User: The target is a Tat pathway signal protein from Caulobacterales.

Target sequence: MTSRRSLLILAAALAAAPPLARAEEQKKKGGGLTYLQLQTLSATVLRGDGRRGVMTVEVGVDIPNNGLRARAQISQPRLRAAYVQALQTYASGLGPGAPPDADYISRMLQTETDHVLGGPGGKLLLGTILIN

Starting minibinder: QYEYQLYFFVDDNGKIYIKDADGDVVAEIDAEDVDVDSEDPEEVELNGRTYVFVRGRVFLQAQ

Co-folded model of the target and the binder:
Amino acid sequence: MTSRRSLLILAAALAAAPPLARAEEQKKKGGGLTYLQLQTLSATVLRGDGRRGVMTVEVGVDIPNNGLRARAQISQPRLRAAYVQALQTYASGLGPGAPPDADYISRMLQTETDHVLGGPGGKLLLGTILIN
Amino acid sequence: QYEYQLYFFVDDNGKIYIKDADGDVVAEIDAEDVDVDSEDPEEVELNGRTYVFVRGRVFLQAQ
């Protein structure tokens, strides 16, 4: 527990019964399943010198509802297709060498998430944007 | 060449600093408020933005 935010502090106070070495199981499952990492997205942009460049965007989606998440996993190809199309449309409108707008991209991809999933419930998480 | 990325580090006093790709601190959080290694996303709202920690990474949640 690197963060020490978990209540490990109280675990030491209960060391009266050493067989409680099971403290690890409570942080179990249900957890770790709400987050879906997607493959990095790519789109073509114009660089400042007028040559073609590649914009790559890293995204994930947090979907707490189990049923919606199961449908999202099955629909990952549709999610990716919607994201790539939206990103390429955005990238085509950028001027040569213009920096991308991370806030706008995150909102744009959130809109696509809601559309593919048929409603709210998936939270789009923006990681890295690179242009090379 | 362009880069957007958030990252964080934790100082000796247990403060978490979120930095952008230029190295500028965009947020400070007490480590007691978030588990940065959580398997499930943990949200922290600061200055009108929501930052999400999961598996040792920090992300910006769409507004």

Expert: Every structure and binding outcome here comes from prediction rather than measurement.

User: Would Pro41Tyr + Val52Met + Phe59Trp count as an affinity-maturing change to the binder?

Expert: No, it erodes predicted affinity, and the starting design remains the current lead. Binder loop residue 41 trades target Tyr35 for Thr34. On strands 6 and 7, Met52 additionally reaches target Asp62, and Trp59 reaches target Gln37, Glu58 and Val59. The binder shifts, suggesting that the bulkier side chains gain contacts at the expense of fit.

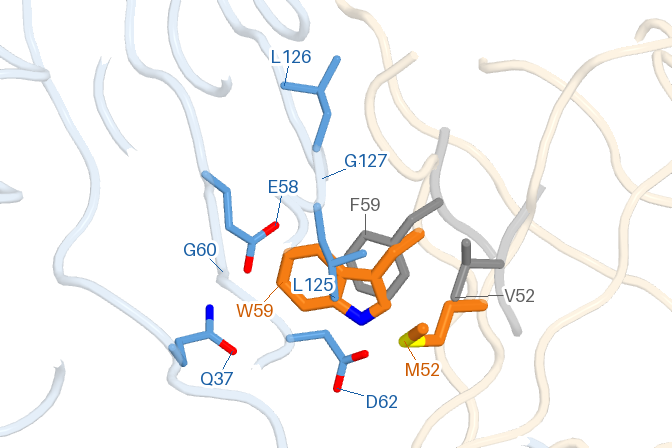
Phe59Trp and Val52Met, with old side chains in gray, new ones in orange, and target residues including Gln37, Glu58, Asp62 and Leu125 in blue. Throughout, dashed lines are the polar contacts of just the one model drawn; the text follows the consensus of the predictions, so the two can differ.

User: How does Gln1Phe + Leu60Trp stack up against the current lead?

Expert: Far behind on predicted binding. In the lead, terminal Gln1 only grazes the target, while Leu60 on strand 7 forms a backbone hydrogen bond with target Leu126. The variant cannot be placed reliably, so its contacts offer no explanation.

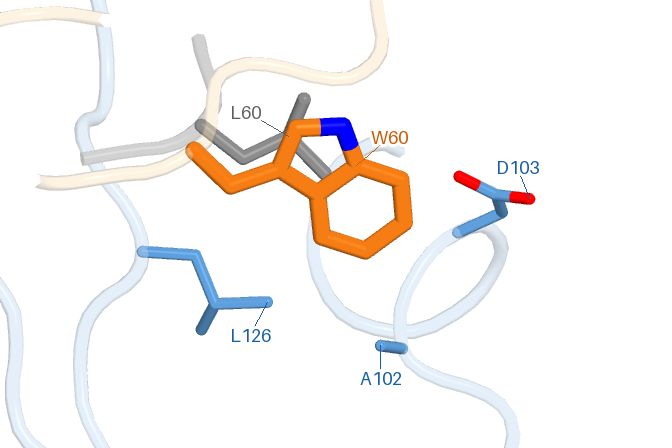
Leu60Trp with target Ala102, Asp103 and Leu126.

User: Would Gln1Ser + Glu3Lys be a step backward?

Expert: No, it is a predicted step forward and becomes the current lead. Ser1 still brushes target Ile131 and Asn132, and Lys3 on strand 1 rests on target Leu130 as the glutamate did. Binder Phe59 gains contact with target Tyr35. The charge reversal may help, but the local contacts do not show why.

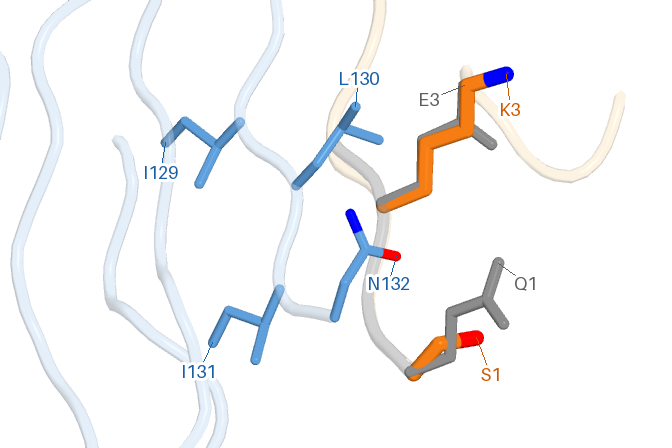
Glu3Lys and Gln1Ser with target Leu130, Ile131 and Asn132.

User: Does Pro41Tyr + Ala62Thr mature affinity?

Expert: No, predicted affinity falls sharply, and no dependable binding arrangement emerges. In the lead, Pro41 lies against target Tyr35 and Asp62. Ala62, in the binder's tail, nestles against target Ser106, Gln110 and Leu124, bonding to the last through its backbone. Either larger replacement might crowd its site.

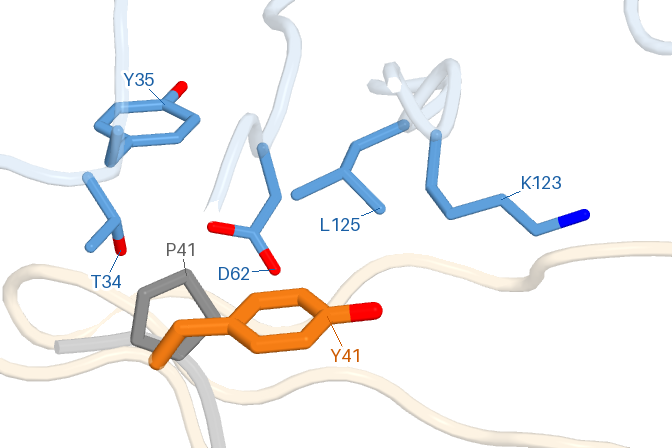
Pro41Tyr, overlaid on the earlier design's pose, with target Thr34, Tyr35 and Asp62.

User: How does Leu60Ala + Ala62Ser compare with the current lead?

Expert: It is predicted to trail badly. Both positions lose their backbone hydrogen bonds, to target Leu126 and Leu124 respectively, and Ser62 merely skims the target helix around Ser106. Since those bonds do not involve side chains, the mutations probably alter how this stretch of binder sits.

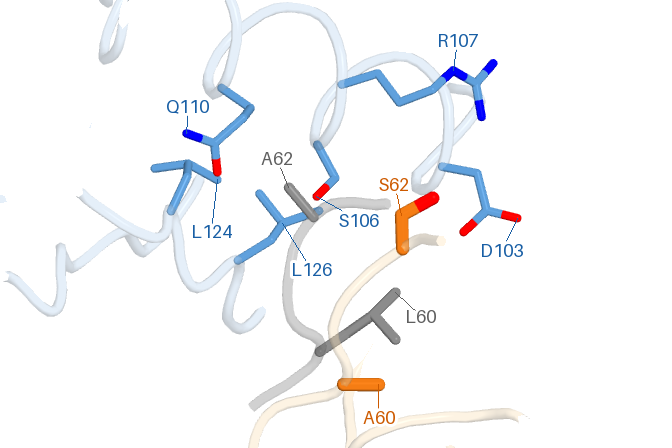
Ala62Ser and Leu60Ala with target Ser106, Leu124 and Leu126.

User: Would Asp40Glu + Gln61Met + Ala62Met set the binder back?

Expert: Yes, modelled binding worsens greatly. Binder loop residue Asp40 hydrogen-bonds to target Gly32, Leu33 and Thr34, but the longer glutamate keeps only the Gly32 bond. Met61 on strand 7 preserves contact with target Lys123 and Leu125. Met62 loses target Gln110 and the Leu124 backbone bond, perhaps for lack of room.

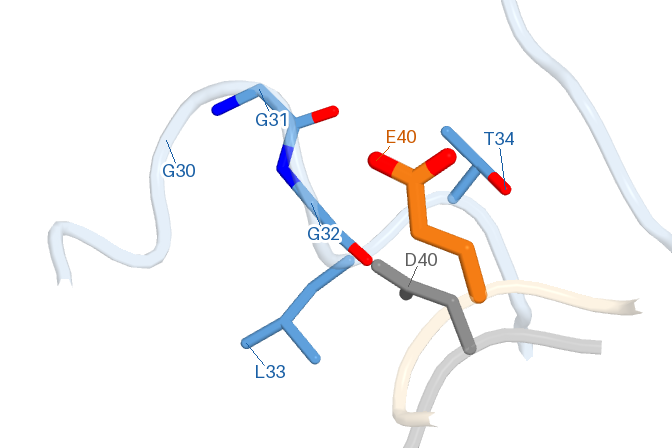
Asp40Glu with target Gly32, Leu33 and Thr34.

User: Is Tyr2Trp + Leu60Tyr + Gln61Glu affinity-maturing?

Expert: No, it severely erodes predicted affinity. Trp2 on strand 1, Tyr60 and Glu61 all retain their predecessors' contacts, leaving the drop largely unexplained. Elsewhere, binder Tyr4 loses target Leu126 and binder Phe59 loses target Tyr35, so the bigger rings may disturb nearby packing.

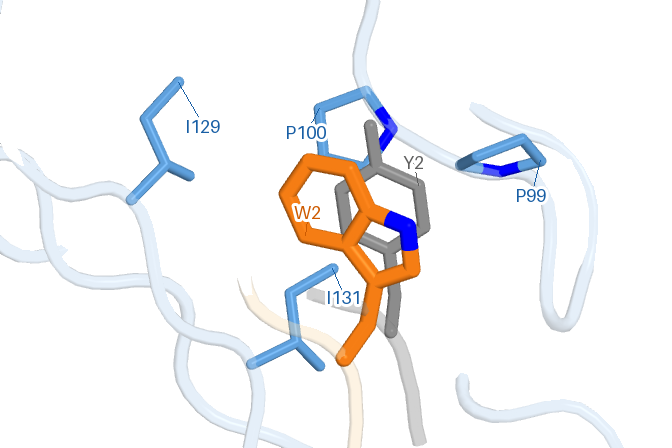
Tyr2Trp with target Pro99, Pro100, Ile129 and Ile131.

User: Where does Glu39Ala + Arg57Gln stand against the current lead?

Expert: Roughly level in the predictions, so it is not adopted. Binder loop residue 39 lets go of target Gly32, and residue 57 on strand 7 gives up its salt bridge to target Glu58. Both interactions seem dispensable, possibly because water competes well for these charged groups.

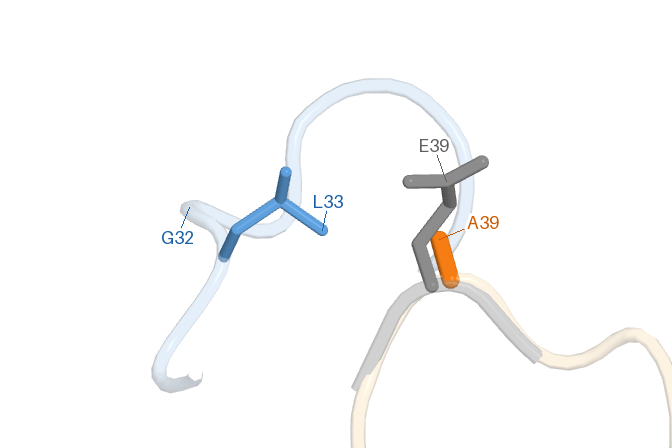
Glu39Ala with target Gly32 and Leu33.

User: Would Tyr2Phe + Arg55Lys + Ala62Glu be a step backward?

Expert: Yes, predicted binding is much worse. Phe2 keeps the tyrosine's contacts, but loop residue Lys55 loses arginine's hydrogen bond to the backbone of target Gly32. Binder Glu62 reaches target Arg107 while losing the Leu124 backbone bond. Those lost bonds are plausible causes, though their effects cannot be separated.

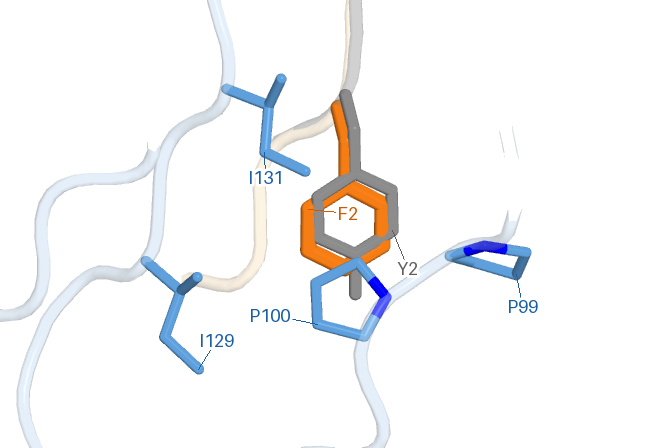
Tyr2Phe with target Pro99, Pro100, Ile129 and Ile131.

User: Would Tyr2Phe + Asp40Asn + Glu45Leu mature affinity?

Expert: No, predicted affinity stays flat and the lead is unchanged. Phe2 again covers target Pro99, Pro100, Ile129 and Ile131, suggesting that this nonpolar patch has little use for tyrosine's hydroxyl. Asn40 still hydrogen-bonds to target Gly32 and Thr34. Binder residue 45, on strand 5, makes no lasting contact in either form.

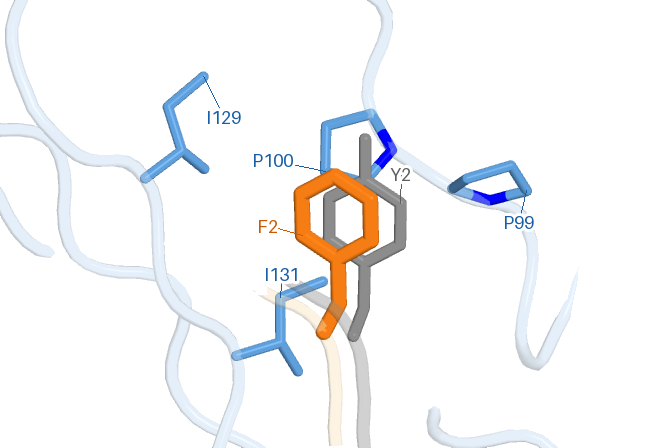
Tyr2Phe beside target Pro99, Pro100, Ile129 and Ile131.

User: How does Tyr2Thr + Val54Ile stack up?

Expert: About even on predicted binding, so the current lead stays. The binder shifts, and Thr2 loses target Pro100 and Ile129 but keeps its backbone bond to Ile131. Ile54 on strand 6 meets target Tyr35 as valine did. Threonine suits strands, which may offset the missing ring.

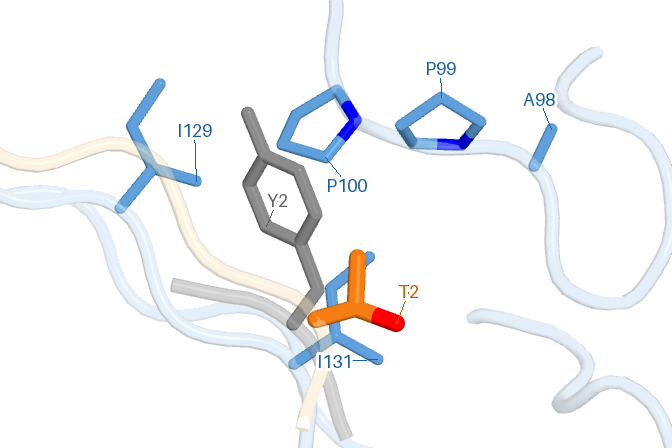
Tyr2Thr with target Pro99, Pro100, Ile129 and Ile131.

User: Is Lys3Phe + Gln5His + Ala62Leu a step backward?

Expert: Yes, modelled binding worsens. Strand 1 slips along the target: Phe3 leaves target Leu130 and displaces binder Tyr2 from target Pro99 and Pro100, while His5 gains a hydrogen bond to target Thr128. Leu62 loses the backbone bond to target Leu124. The new ring may compete for the patch that Tyr2 already fills.

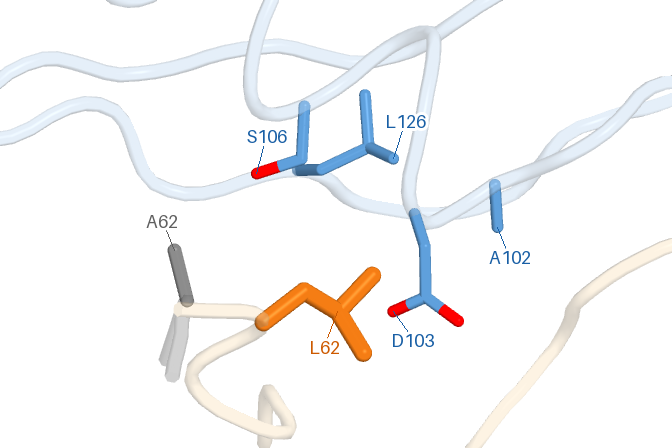
Ala62Leu, with the old binder overlaid on the new pose, near target Ala102, Ser106 and Leu126.

User: Does Leu60Arg + Gln63Leu count as affinity maturation?

Expert: No, predicted affinity declines. Arg60 loses the backbone bond to target Leu126, and neighboring binder Gln61 comes off target Leu125. The binder's last residue, 63, makes only glancing contact before and after. A long, charged side chain at 60 may unsettle the strand pairing.

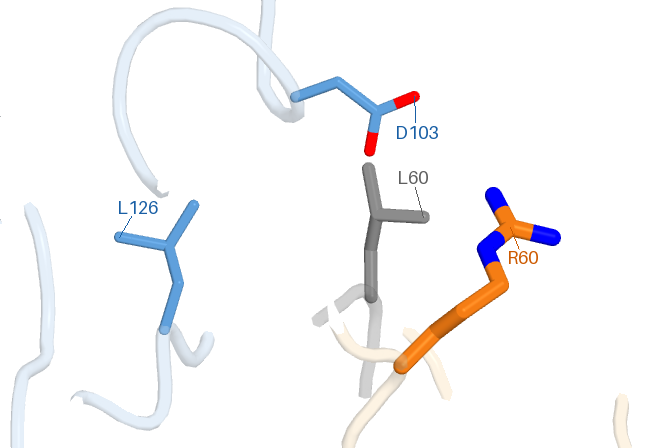
Leu60Arg with target Asp103 and Leu126.

User: How does Pro41Arg + Val54Ile + Leu60Ile fare against the current lead?

Expert: Far behind in predicted binding. Arg41 gains a salt bridge to target Asp62 but leaves target Tyr35, which Ile54 still touches. Ile60 loses the backbone bond to target Leu126. Val54Ile appears tolerated in the earlier variant, so losing proline's rigidity or leucine's particular shape seems the likelier cause.

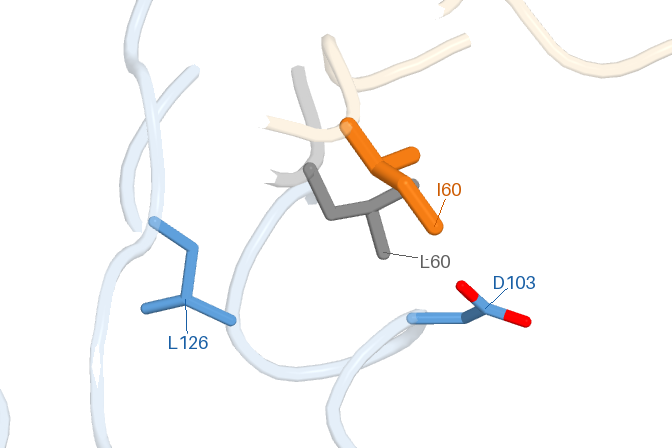
Leu60Ile with target Asp103 and Leu126.

User: Would Tyr2Asn + Asp40Trp + Pro41Arg be a setback?

Expert: Yes, a large predicted one. Asn2 keeps the backbone bond to target Ile131 but none of the nonpolar packing. Trp40 exchanges aspartate's hydrogen bonds for packing against target Lys27, Lys28 and Gly32, and the binder shifts. Arg41 again pairs with target Asp62, apparently without making up for the losses.

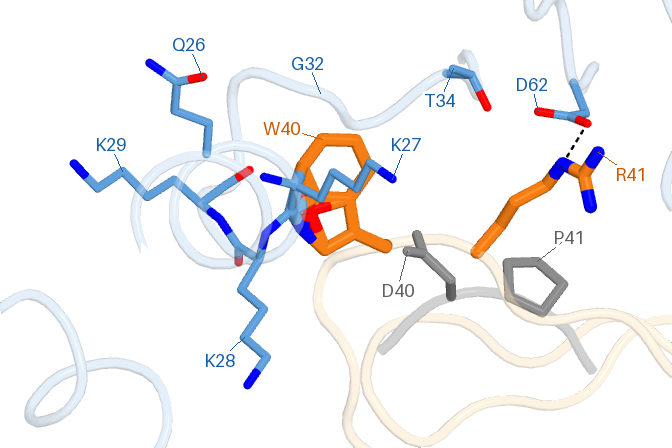
Asp40Trp and Pro41Arg with target Lys27, Lys28, Gly32 and Asp62.

User: Would Tyr2Phe + Tyr4Phe + Glu43Pro be affinity-maturing?

Expert: Yes, predicted affinity improves, and this becomes the current lead. On strand 1, Phe2 keeps its contacts, while Phe4 holds target Ala102 and Ile129 but leaves Leu126 and Gly127. Pro43 on strand 5 removes a negative charge near target Asp62. Binder Leu60 gains target Ala102 and Asp103, though binder Ala62 trades target Leu124, backbone bond included, for Arg107. Relieved repulsion and easier burial of hydroxyl-free rings are both plausible, but no mutation earns the credit alone.

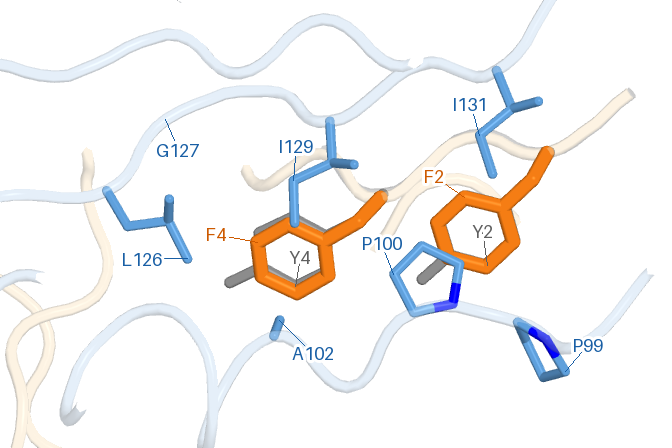
Tyr2Phe and Tyr4Phe with target Pro99, Pro100, Ala102, Ile129 and Ile131.

User: How does Phe2Leu + Phe4Lys + Arg57Lys measure up?

Expert: It is predicted to fall far behind. Leu2 and Lys4 lose their backbone bonds to target Ile131 and Ile129, and Lys4 moves to target Thr128 and Leu130 as the binder shifts. Lys57 preserves the salt bridge to target Glu58. The cost of burying a charge in Phe4's nonpolar site may dislodge strand 1.

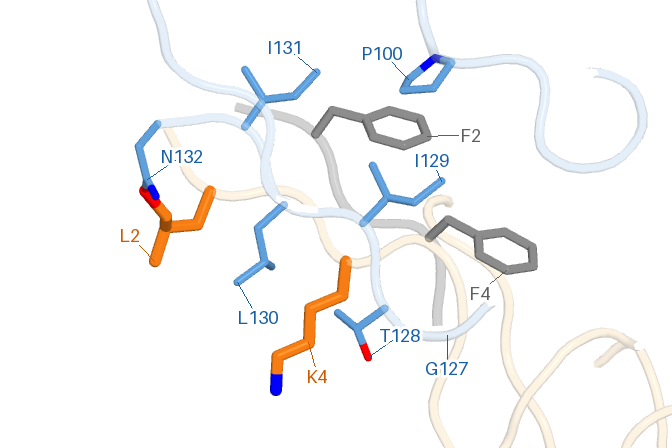
Phe4Lys and Phe2Leu with target Thr128, Ile129, Leu130 and Ile131.

User: Would Glu39Ile + Arg49Tyr be a step backward?

Expert: No, the prediction is more like standing still, and the lead is kept. The binder shifts, with Ile39 touching target Gly32 as well as Gly31. Tyr49 on strand 6 forfeits arginine's salt bridge to target Asp103. Either that bridge matters little or the new contacts compensate.

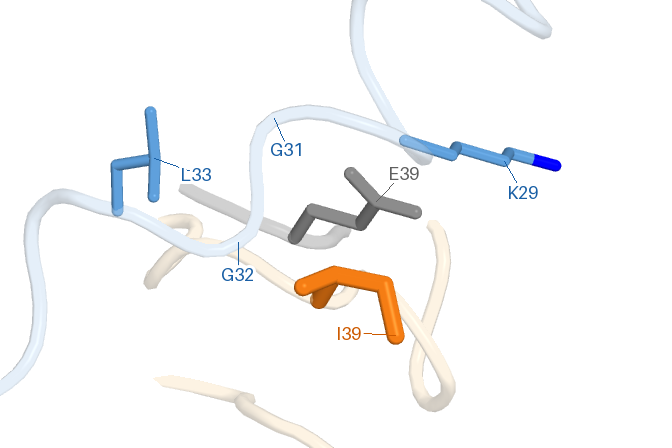
Glu39Ile with target Gly31, Gly32 and Leu33.

User: Does Pro41Glu + Arg49Gln + Val52Leu mature affinity?

Expert: No, predicted affinity drops steeply. Glu41 hydrogen-bonds to target Thr34 but leaves target Leu125 and brings a negative charge beside target Asp62. Gln49 reduces the salt bridge with target Asp103 to a hydrogen bond, while Leu52 stays on target Leu125. The binder shifts, possibly through repulsion and a looser loop.

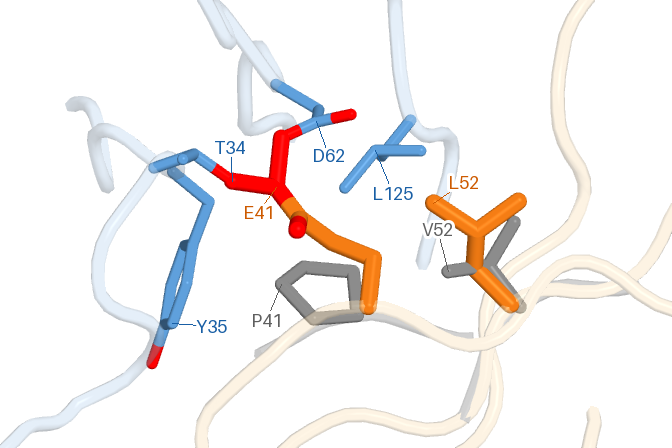
Pro41Glu and Val52Leu, with the old binder overlaid on the new pose, near target Thr34, Asp62 and Leu125.

User: Which design is best overall?

Expert: The one carrying Gln1Ser + Glu3Lys and Tyr2Phe + Tyr4Phe + Glu43Pro. It is predicted to bind far better than the start, with a confidently modelled interface.

Its sequence: SFKFQLYFFVDDNGKIYIKDADGDVVAEIDAEDVDVDSEDPEPVELNGRTYVFVRGRVFLQAQ

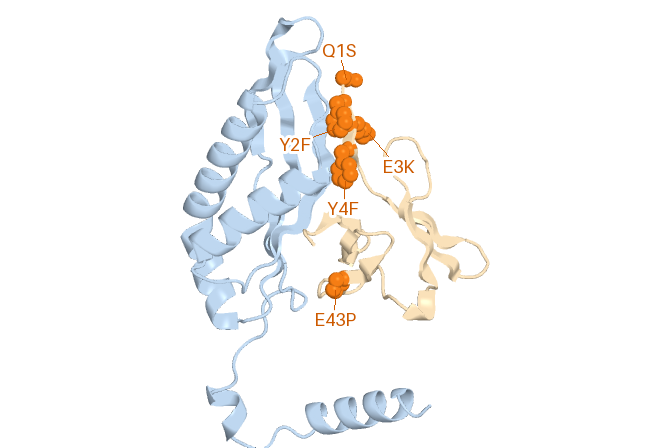
The final complex, with the target pale blue, the binder pale orange, and side chains that differ from the start as orange spheres.

User: What does this target want from a binder?

Expert: The predictions favor backbone pairing with the target's Leu126 to Ile131 stretch, supported by nonpolar packing. Binder positions 2 and 4 bond to target Ile131 and Ile129, and phenylalanines there suit the surface around target Pro99, Pro100 and Ala102, although threonine appears tolerable at 2. Binder Leu60 pairs with target Leu126, while Val52, Phe59 and Gln61 cover target Leu125.

They also favor keeping the binder's leucine at 60, rigid proline at 41 and small alanine at 62. Every variant replacing one of these fares worse, though always alongside other mutations. A short hydrogen-bonding side chain seems to suit binder position 40, whereas the salt bridges from Arg49 and Arg57 look optional.

The predictions discourage negative charge near target Asp62, a charge at binder position 4, an extra ring at 3 that could misalign the strand, and bulk that adds contacts while disturbing the backbone pairing.